A nanobody against an acyl-CoA thioesterase from Nocardiaceae

The surface this nanobody covers lies mostly near the C-terminus of its target, an acyl-CoA thioesterase from Nocardiaceae. It takes in a short helix, the loops on either side of it, and the end of a neighbouring strand with the turn that follows. All the structures here are generated by a model, and the effects on binding are predicted from them, not measured.

The target sequence, possibly one domain of the enzyme: MGKTYTCEIEVRWADFDQLGHVNNVKYLEYAQEARIRFFSACLHEAFGRRESRMVIRKNEIEYLRPYDDLTEPLYIDIELTNIGRTSYTVRHRMHSAAGVVFAQAEAVMVNFDPRTGTSIPLSGGERAALLDYLVEESVN

The starting nanobody: QVQLQESGGGLVQAGGSLRLSCVASGRLSSDVATVWFRQAPGKERKFVAAILDDRTDYAESVKGRFTISRDNAKNTVHLQMNSLKPEDTAVYYCHSLDFDRNRHYWGKGTQVTVSS

Here is the predicted structure of the unmutated complex.
Amino acid sequence: MGKTYTCEIEVRWADFDQLGHVNNVKYLEYAQEARIRFFSACLHEAFGRRESRMVIRKNEIEYLRPYDDLTEPLYIDIELTNIGRTSYTVRHRMHSAAGVVFAQAEAVMVNFDPRTGTSIPLSGGERAALLDYLVEESVN
Amino acid sequence: QVQLQESGGGLVQAGGSLRLSCVASGRLSSDVATVWFRQAPGKERKFVAAILDDRTDYAESVKGRFTISRDNAKNTVHLQMNSLKPEDTAVYYCHSLDFDRNRHYWGKGTQVTVSS
């Protein structure tokens, strides 16, 4: 059973567009902030200091409902939906305290070595840390 | 459906050794990562060791004492555990990720108990 990492994102009045909703581009910024916090809180020790970098290969976002109330906290749930040889997929569910989902995003993160310009396999320790957050229905 | 089966657990005195095995009951692809975890009662599951291709990784708490290896001919991954300590007491699980099939497999675990 996979864990969910949840954080609260500070939404600013400047993030709202002329229609009174959070600008669609800002959701990607919120997702990035959530991933940074997730990495720092849950993955940093396993991934450590190394030459490779996690980069985004693919970003996919679905806008489900406008966020239009600055007095309501915005939360982001982070879960993993896939772990590959060199990559993992992060699901971001952006919701209110009451559970109304405003947006959902998936990002494919790749372990990239900037010196060689290639992807490299996740280590065993990295894989183990990621497995704790995998919400797969697959079992033996 | 592939199943993983752990074996080799048991009761051992501190300083002793055990060799765990993780055997797949069906065919896995040639591109598989295997991770050993352990879980003591009431505690979170902890990483122990992993193998992918020729690469091995170990948790700091077991480095130098445990060795992970693969026997491709027998479709088996071993964990040699030396210089065992009471804090190594746990249920040990293996997990394999078959990259070609994109499938995760878990064993049911084997108990290791280290008496002082």

Numbering runs sequentially along each chain and follows no antibody scheme. Every substitution is in the binder, and each mutant is built on and compared with the running best, initially the starting design.

The binder's L52, in CDR2, packs against the target's R85. Is the L52M mutant predicted to be the better binder? No, it is predicted to be far worse. The model cannot place it on the target with confidence, so there are no new contacts to explain the drop. Perhaps branched leucine fits beside the arginine in a way that longer, more flexible methionine cannot. Leucine stays.

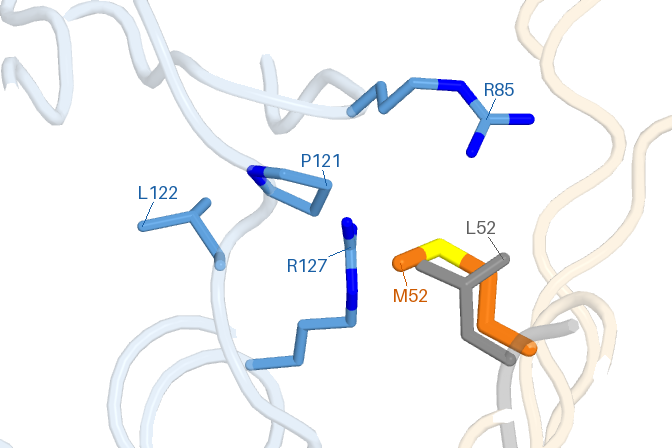
L52M, with the old side chain in gray, the new one in orange, and target residues R85, P121, L122 and R127 in blue. Here and below, any dashes link polar atoms that lie close in one sampled model; a bond that most other predictions lack is treated as absent in the text.

In CDR3, L97 rests on the target's I83, and F99 on its G84, R85 and R127. Would L97S+F99G change how the nanobody binds? Yes, it is expected to bind more weakly, and the pair is dropped. S97 only grazes R127, G99 has no lasting contact, and the binder's L52 comes away from R85. Lost hydrophobic packing is the likely cost, though we cannot divide it between the substitutions.

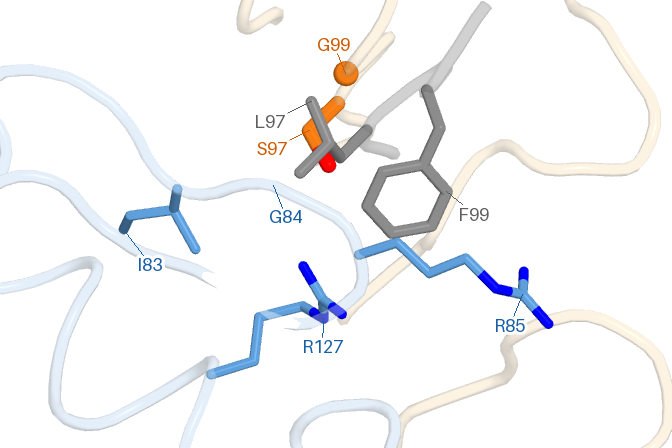
L97S+F99G, shown with target residues I83, G84, R85 and R127.

D57, in CDR2, packs on the target's G124 and hydrogen bonds to its backbone. Does predicted binding go down after D57Q? Yes, it falls steeply, and aspartate is kept. No reliable bound arrangement emerges, so the reason must be inferred. G124 opens the helix, where exposed backbone NH groups generally welcome a short, negatively charged side chain. Glutamine is longer and neutral.

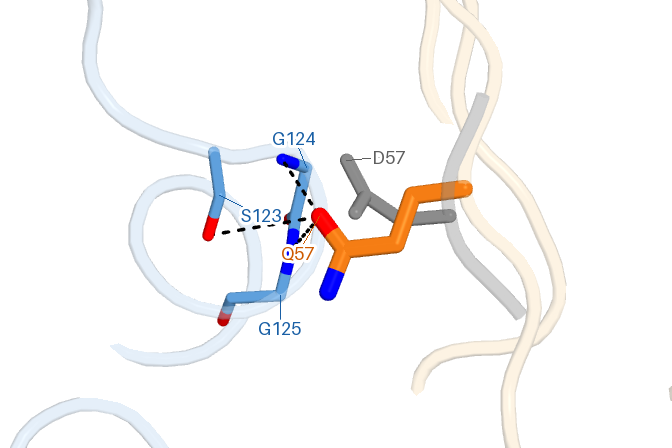
D57Q, shown with target residues S123, G124 and G125.

Back to L97, which packs on the target's I83. What is the predicted effect of L97H on binding? It improves it, and this mutant becomes the running best. H97 hydrogen bonds to the backbone of I83, and the binder's D57 gains a hydrogen bond to the backbone of the target's G125. Histidine probably helps by keeping some bulk while offering a polar group to the strand's exposed backbone.

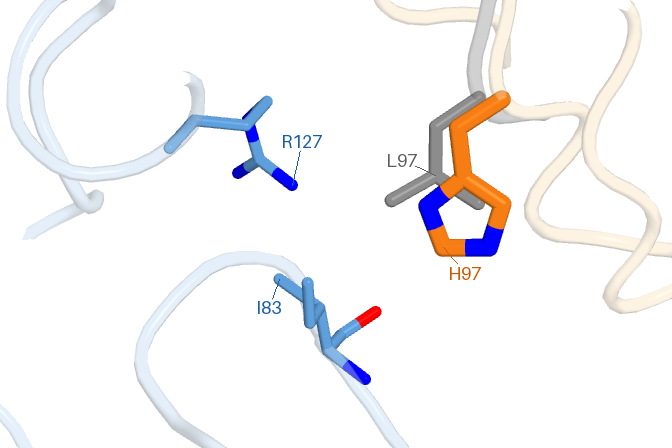
L97H, shown with target residues I83 and R127.

V35, in CDR1, packs on the target's R127, while R55, in CDR2, lies against its P121. What does V35L+R55E do to predicted affinity? It raises it, and both substitutions are carried forward. L35 reaches A128 on the helix, E55 makes no steady contact, and the binder's A33 loses touch with R127. Leucine may fill the space better, and glutamate may suit a site bearing two arginines, but neither can be credited alone.

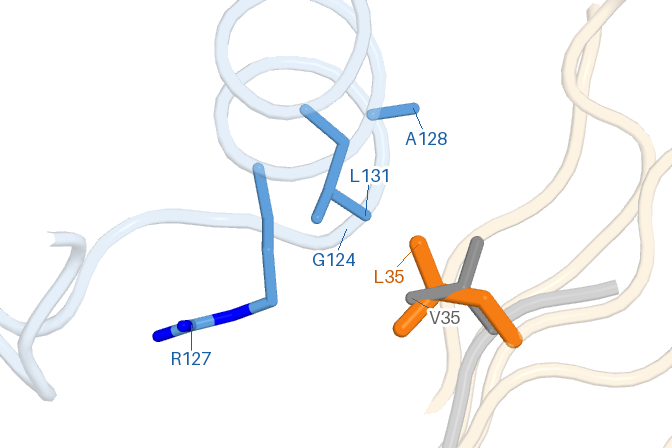
V35L, shown with target residues G124, R127, A128 and L131.

A50, in CDR2, sits against the target's G124. Is A50G predicted to make a better binder? Yes, and it becomes the running best. G50 itself hardly meets G124, but the binder's L35 now packs there, A33 returns to R127, and H104 forms a backbone-to-backbone hydrogen bond with the target's V139. Removing a methyl group plausibly lets the helix settle closer, so a residue can help by making room.

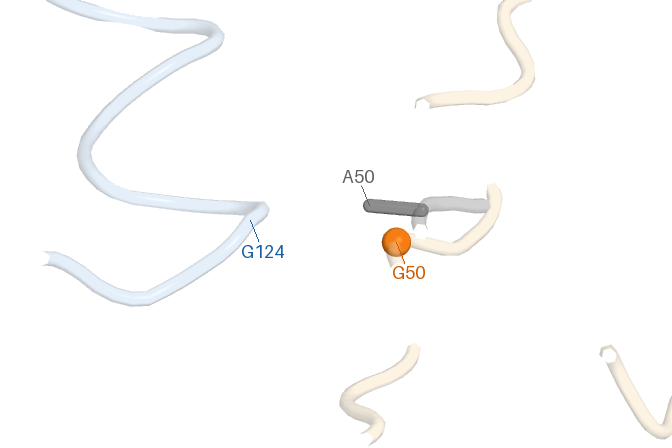
A50G, shown with target residue G124.

D53, in CDR2, forms a salt bridge with the target's R85. Would D53E bind any differently from the running best? No, the prediction is essentially unchanged, and D53 stays. Glutamate keeps the salt bridge, suggesting that the flexible arginine accommodates either length of acid. The binder's H104 loses its hydrogen bond to the target's V139, and Y105 its packing there, at no evident cost.

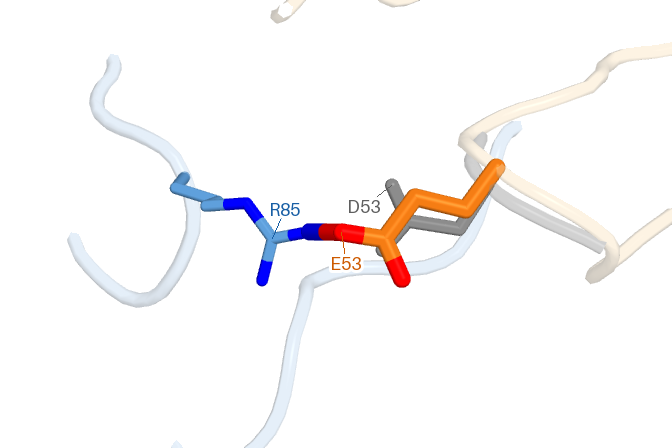
D53E, shown with target residue R85.

L35 now packs on the target's G124, R127 and A128. Does L35N send predicted binding down? Yes, it does, and leucine is retained. N35 merely brushes G124 and R127, while the binder's A33, F37 and H104 lose packing on R127, L131 and S138, respectively. New contacts from H97 to I83 and from W106 to L131 do not compensate. A polar amide is probably a poor match for this largely nonpolar helix face.

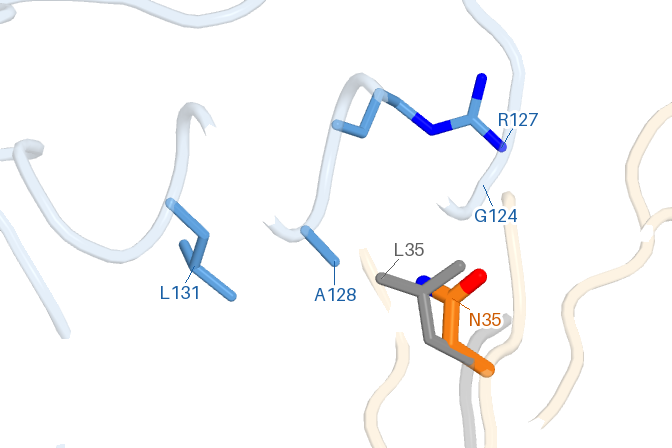
L35N, shown with target residues G124, R127, A128 and L131.

R103, in CDR3, lies against V139 in the target's tail. How does R103F affect modelled binding? It has no appreciable effect, so the running best stands. F103 packs on the neighbouring S138 instead. Since an aromatic ring serves about as well as a charged chain, this position seems to make few chemical demands.

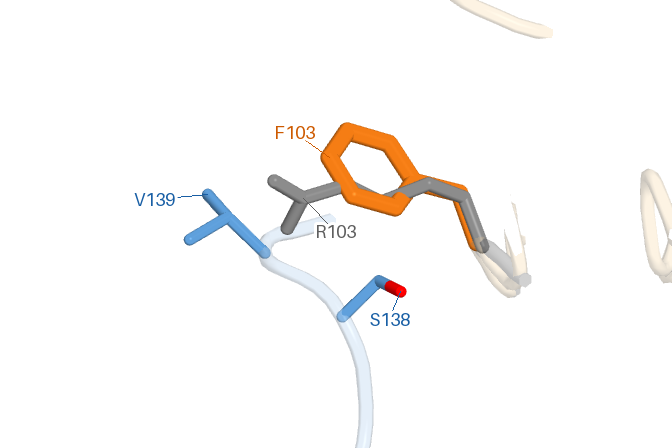
R103F, shown with target residues S138 and V139.

Take the same R103, still resting on the target's V139. What does R103K do to expected affinity? It leaves it about where it was, and arginine remains. K103 only skims S138 and V139, and the binder's H104 loses both its packing on S138 and its hydrogen bond to V139. These contacts with the tail apparently contribute little.

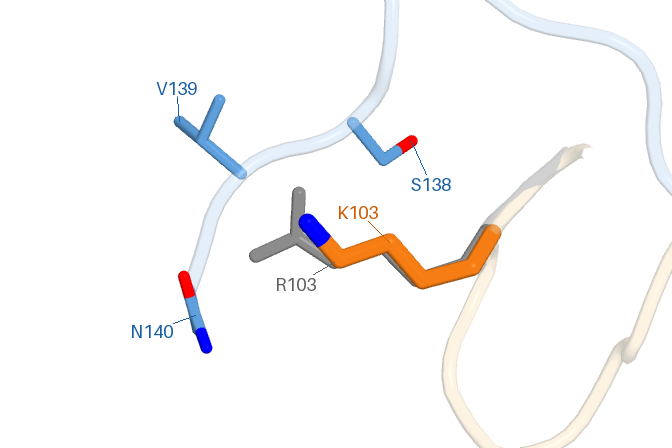
R103K, shown with target residues S138, V139 and N140.

By now D57 packs on the target's S123 and G124 and hydrogen bonds to the backbone of G124 and G125. Is D57Y predicted to be the stronger binder? No, it is predicted to be weaker and is set aside. Tyrosine keeps the packing but loses the hydrogen bonds. The binder's L52 also leaves R85, and H104 lets go of S138 and V139. Together with the glutamine mutant, this suggests that the start of the helix needs aspartate's compact carboxylate.

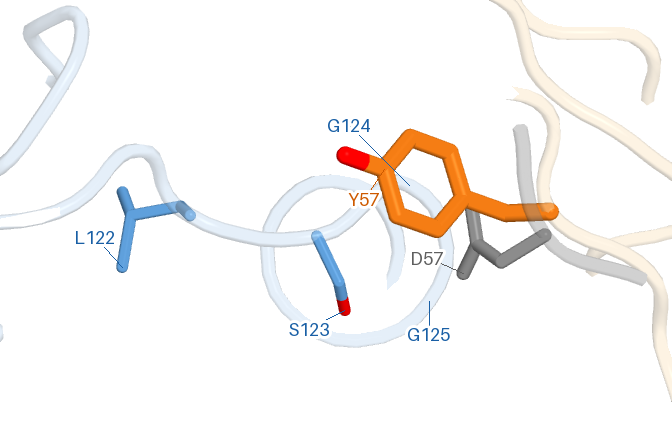
D57Y, shown with target residues L122, S123, G124 and G125.

D31, in CDR1, forms a salt bridge with the target's R85, while H97 in the running best only lightly touches I83 and R127. Would D31W+H97E alter binding? Yes, the model expects it to weaken, and neither substitution is kept. E97 gains a salt bridge with R127, but W31 finds no steady partner. The binder's L52 slips off R85, and H104 off S138 and V139. Losing the hold on R85 may outweigh the new charge pair, although the two substitutions cannot be judged separately.

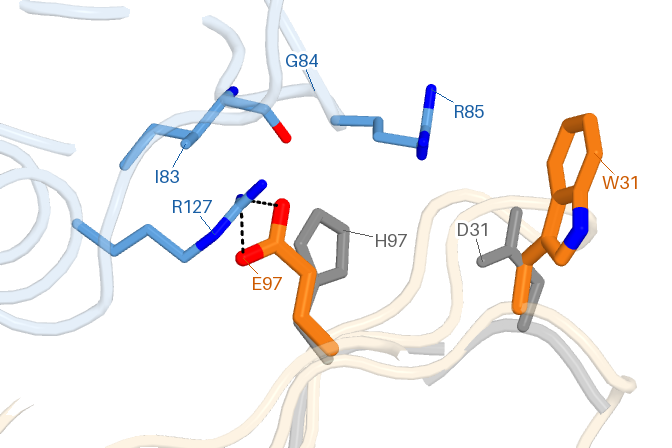
D31W+H97E, shown with target residues I83, G84, R85 and R127.

L35 lies on the target's G124, R127 and A128, and Y105, in CDR3, on its V139. Does predicted binding drop with L35R+Y105R? Yes, sharply, and the pair is discarded. The model finds no convincing way to dock this mutant. An arginine at 35 would crowd the helix and bring positive charge beside R127, which makes it a plausible cause, but Y105R may also contribute.

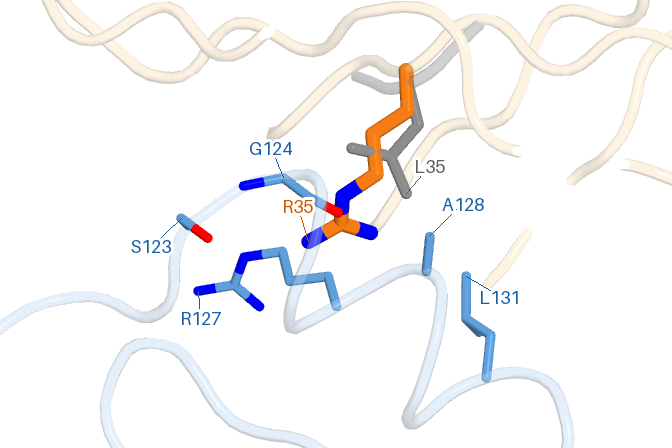
L35R, laid onto the earlier design's pose, with target residues S123, G124, R127, A128 and L131.

F99 spans the target's G84, R85 and R127. What effect is F99I predicted to have on binding? Essentially none, so phenylalanine stays. I99 packs only on R85, but the binder's H97 now packs on I83 and hydrogen bonds to R127, while W106 reaches L131. These gains may offset the smaller side chain, and an aromatic ring does not appear essential here.

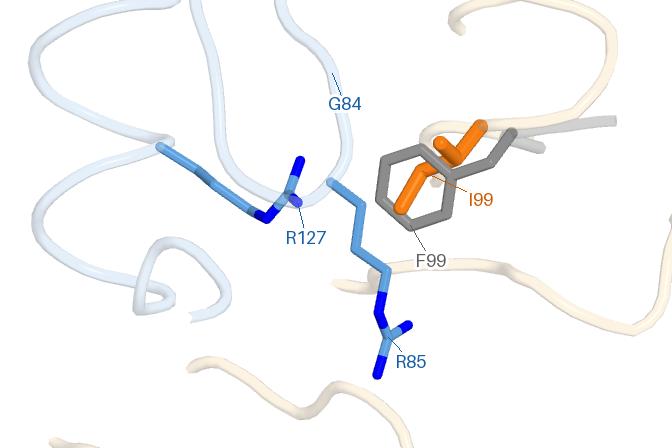
F99I, shown with target residues G84, R85 and R127.

Y105 rests against the target's V139. What does Y105F do to computed affinity? It leaves it much the same, and the running best is unchanged. Without the hydroxyl, the ring has no consistent contact with the target, and the binder's H104 stops packing on S138. Again, the tail seems to matter little.

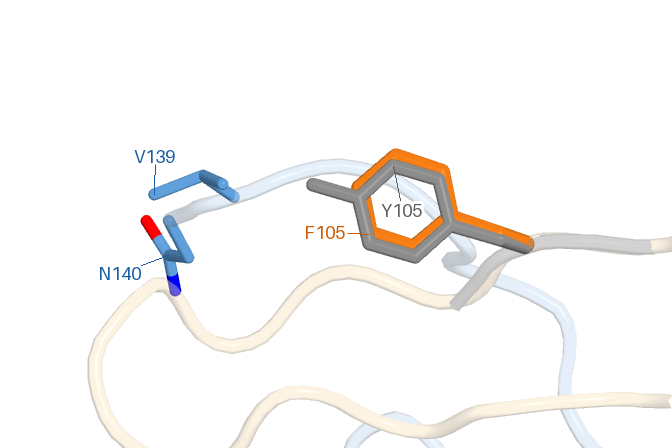
Y105F, shown with target residues V139 and N140.

N102, in CDR3, hydrogen bonds to the target's N82. Is N102D predicted to bind better? No, it is predicted to be comparable, and asparagine is kept. D102 makes only glancing contact with N82, and the binder's H104 and Y105 lose their contacts with S138 and V139. The hydrogen bond to N82 is probably worth little, as is common where water can supply a replacement.

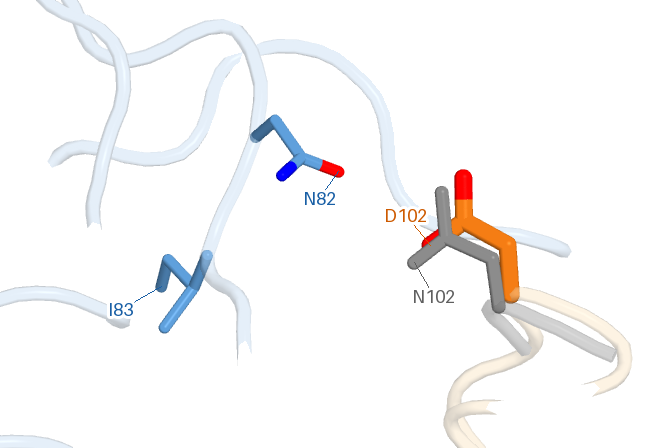
N102D, shown with target residues N82 and I83.

A33, in CDR1, packs on the target's R127. Would A33T bind differently from the running best? No, essentially no difference is predicted, and alanine stays. Threonine packs on R127 too, so there seems to be room for a slightly larger side chain, though no reward for it. The binder's H104 and Y105 again lose their contacts with the tail.

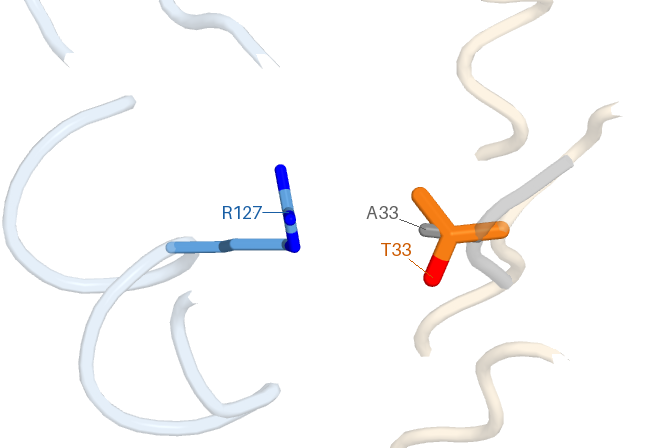
A33T, shown with target residue R127.

The best design overall carries V35L+A50G+R55E+L97H. It is predicted to bind far better than the starting nanobody, and its interface is modelled with confidence.

Its sequence: QVQLQESGGGLVQAGGSLRLSCVASGRLSSDVATLWFRQAPGKERKFVAGILDDETDYAESVKGRFTISRDNAKNTVHLQMNSLKPEDTAVYYCHSHDFDRNRHYWGKGTQVTVSS

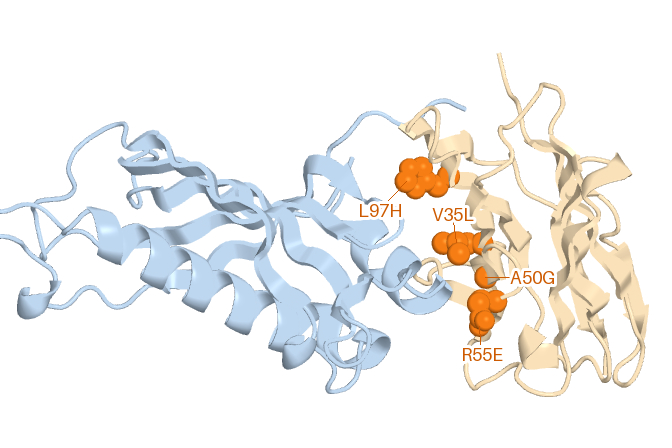
The whole final complex, with the target in pale blue, the binder in pale orange, and the side chains that differ from the start as orange spheres.

So what does this target want from a binder? The predictions favor a close, nonpolar fit along its helix from G124 to L131, with leucine at binder position 35 and glycine making room at 50. The binder's F37, F47 and H95 also pack there, though they are untested. At the start of the helix, the predictions favor aspartate at 57 to bond with the backbone. Around the target's R85, they favor leucine at 52, either acid at 53, phenylalanine or isoleucine at 99 and, less certainly, aspartate at 31. Near the target's I83, histidine at 97 is preferred to leucine.

The substitutions to avoid, by the same predictions, are methionine at 52, glutamine or tyrosine at 57, asparagine and probably arginine at 35, and shrinking 97 and 99 together. Binder positions 33, 102 and 103 tolerate the changes tried, as does 105 with phenylalanine, and contacts with the target's tail come and go with little effect on predicted binding.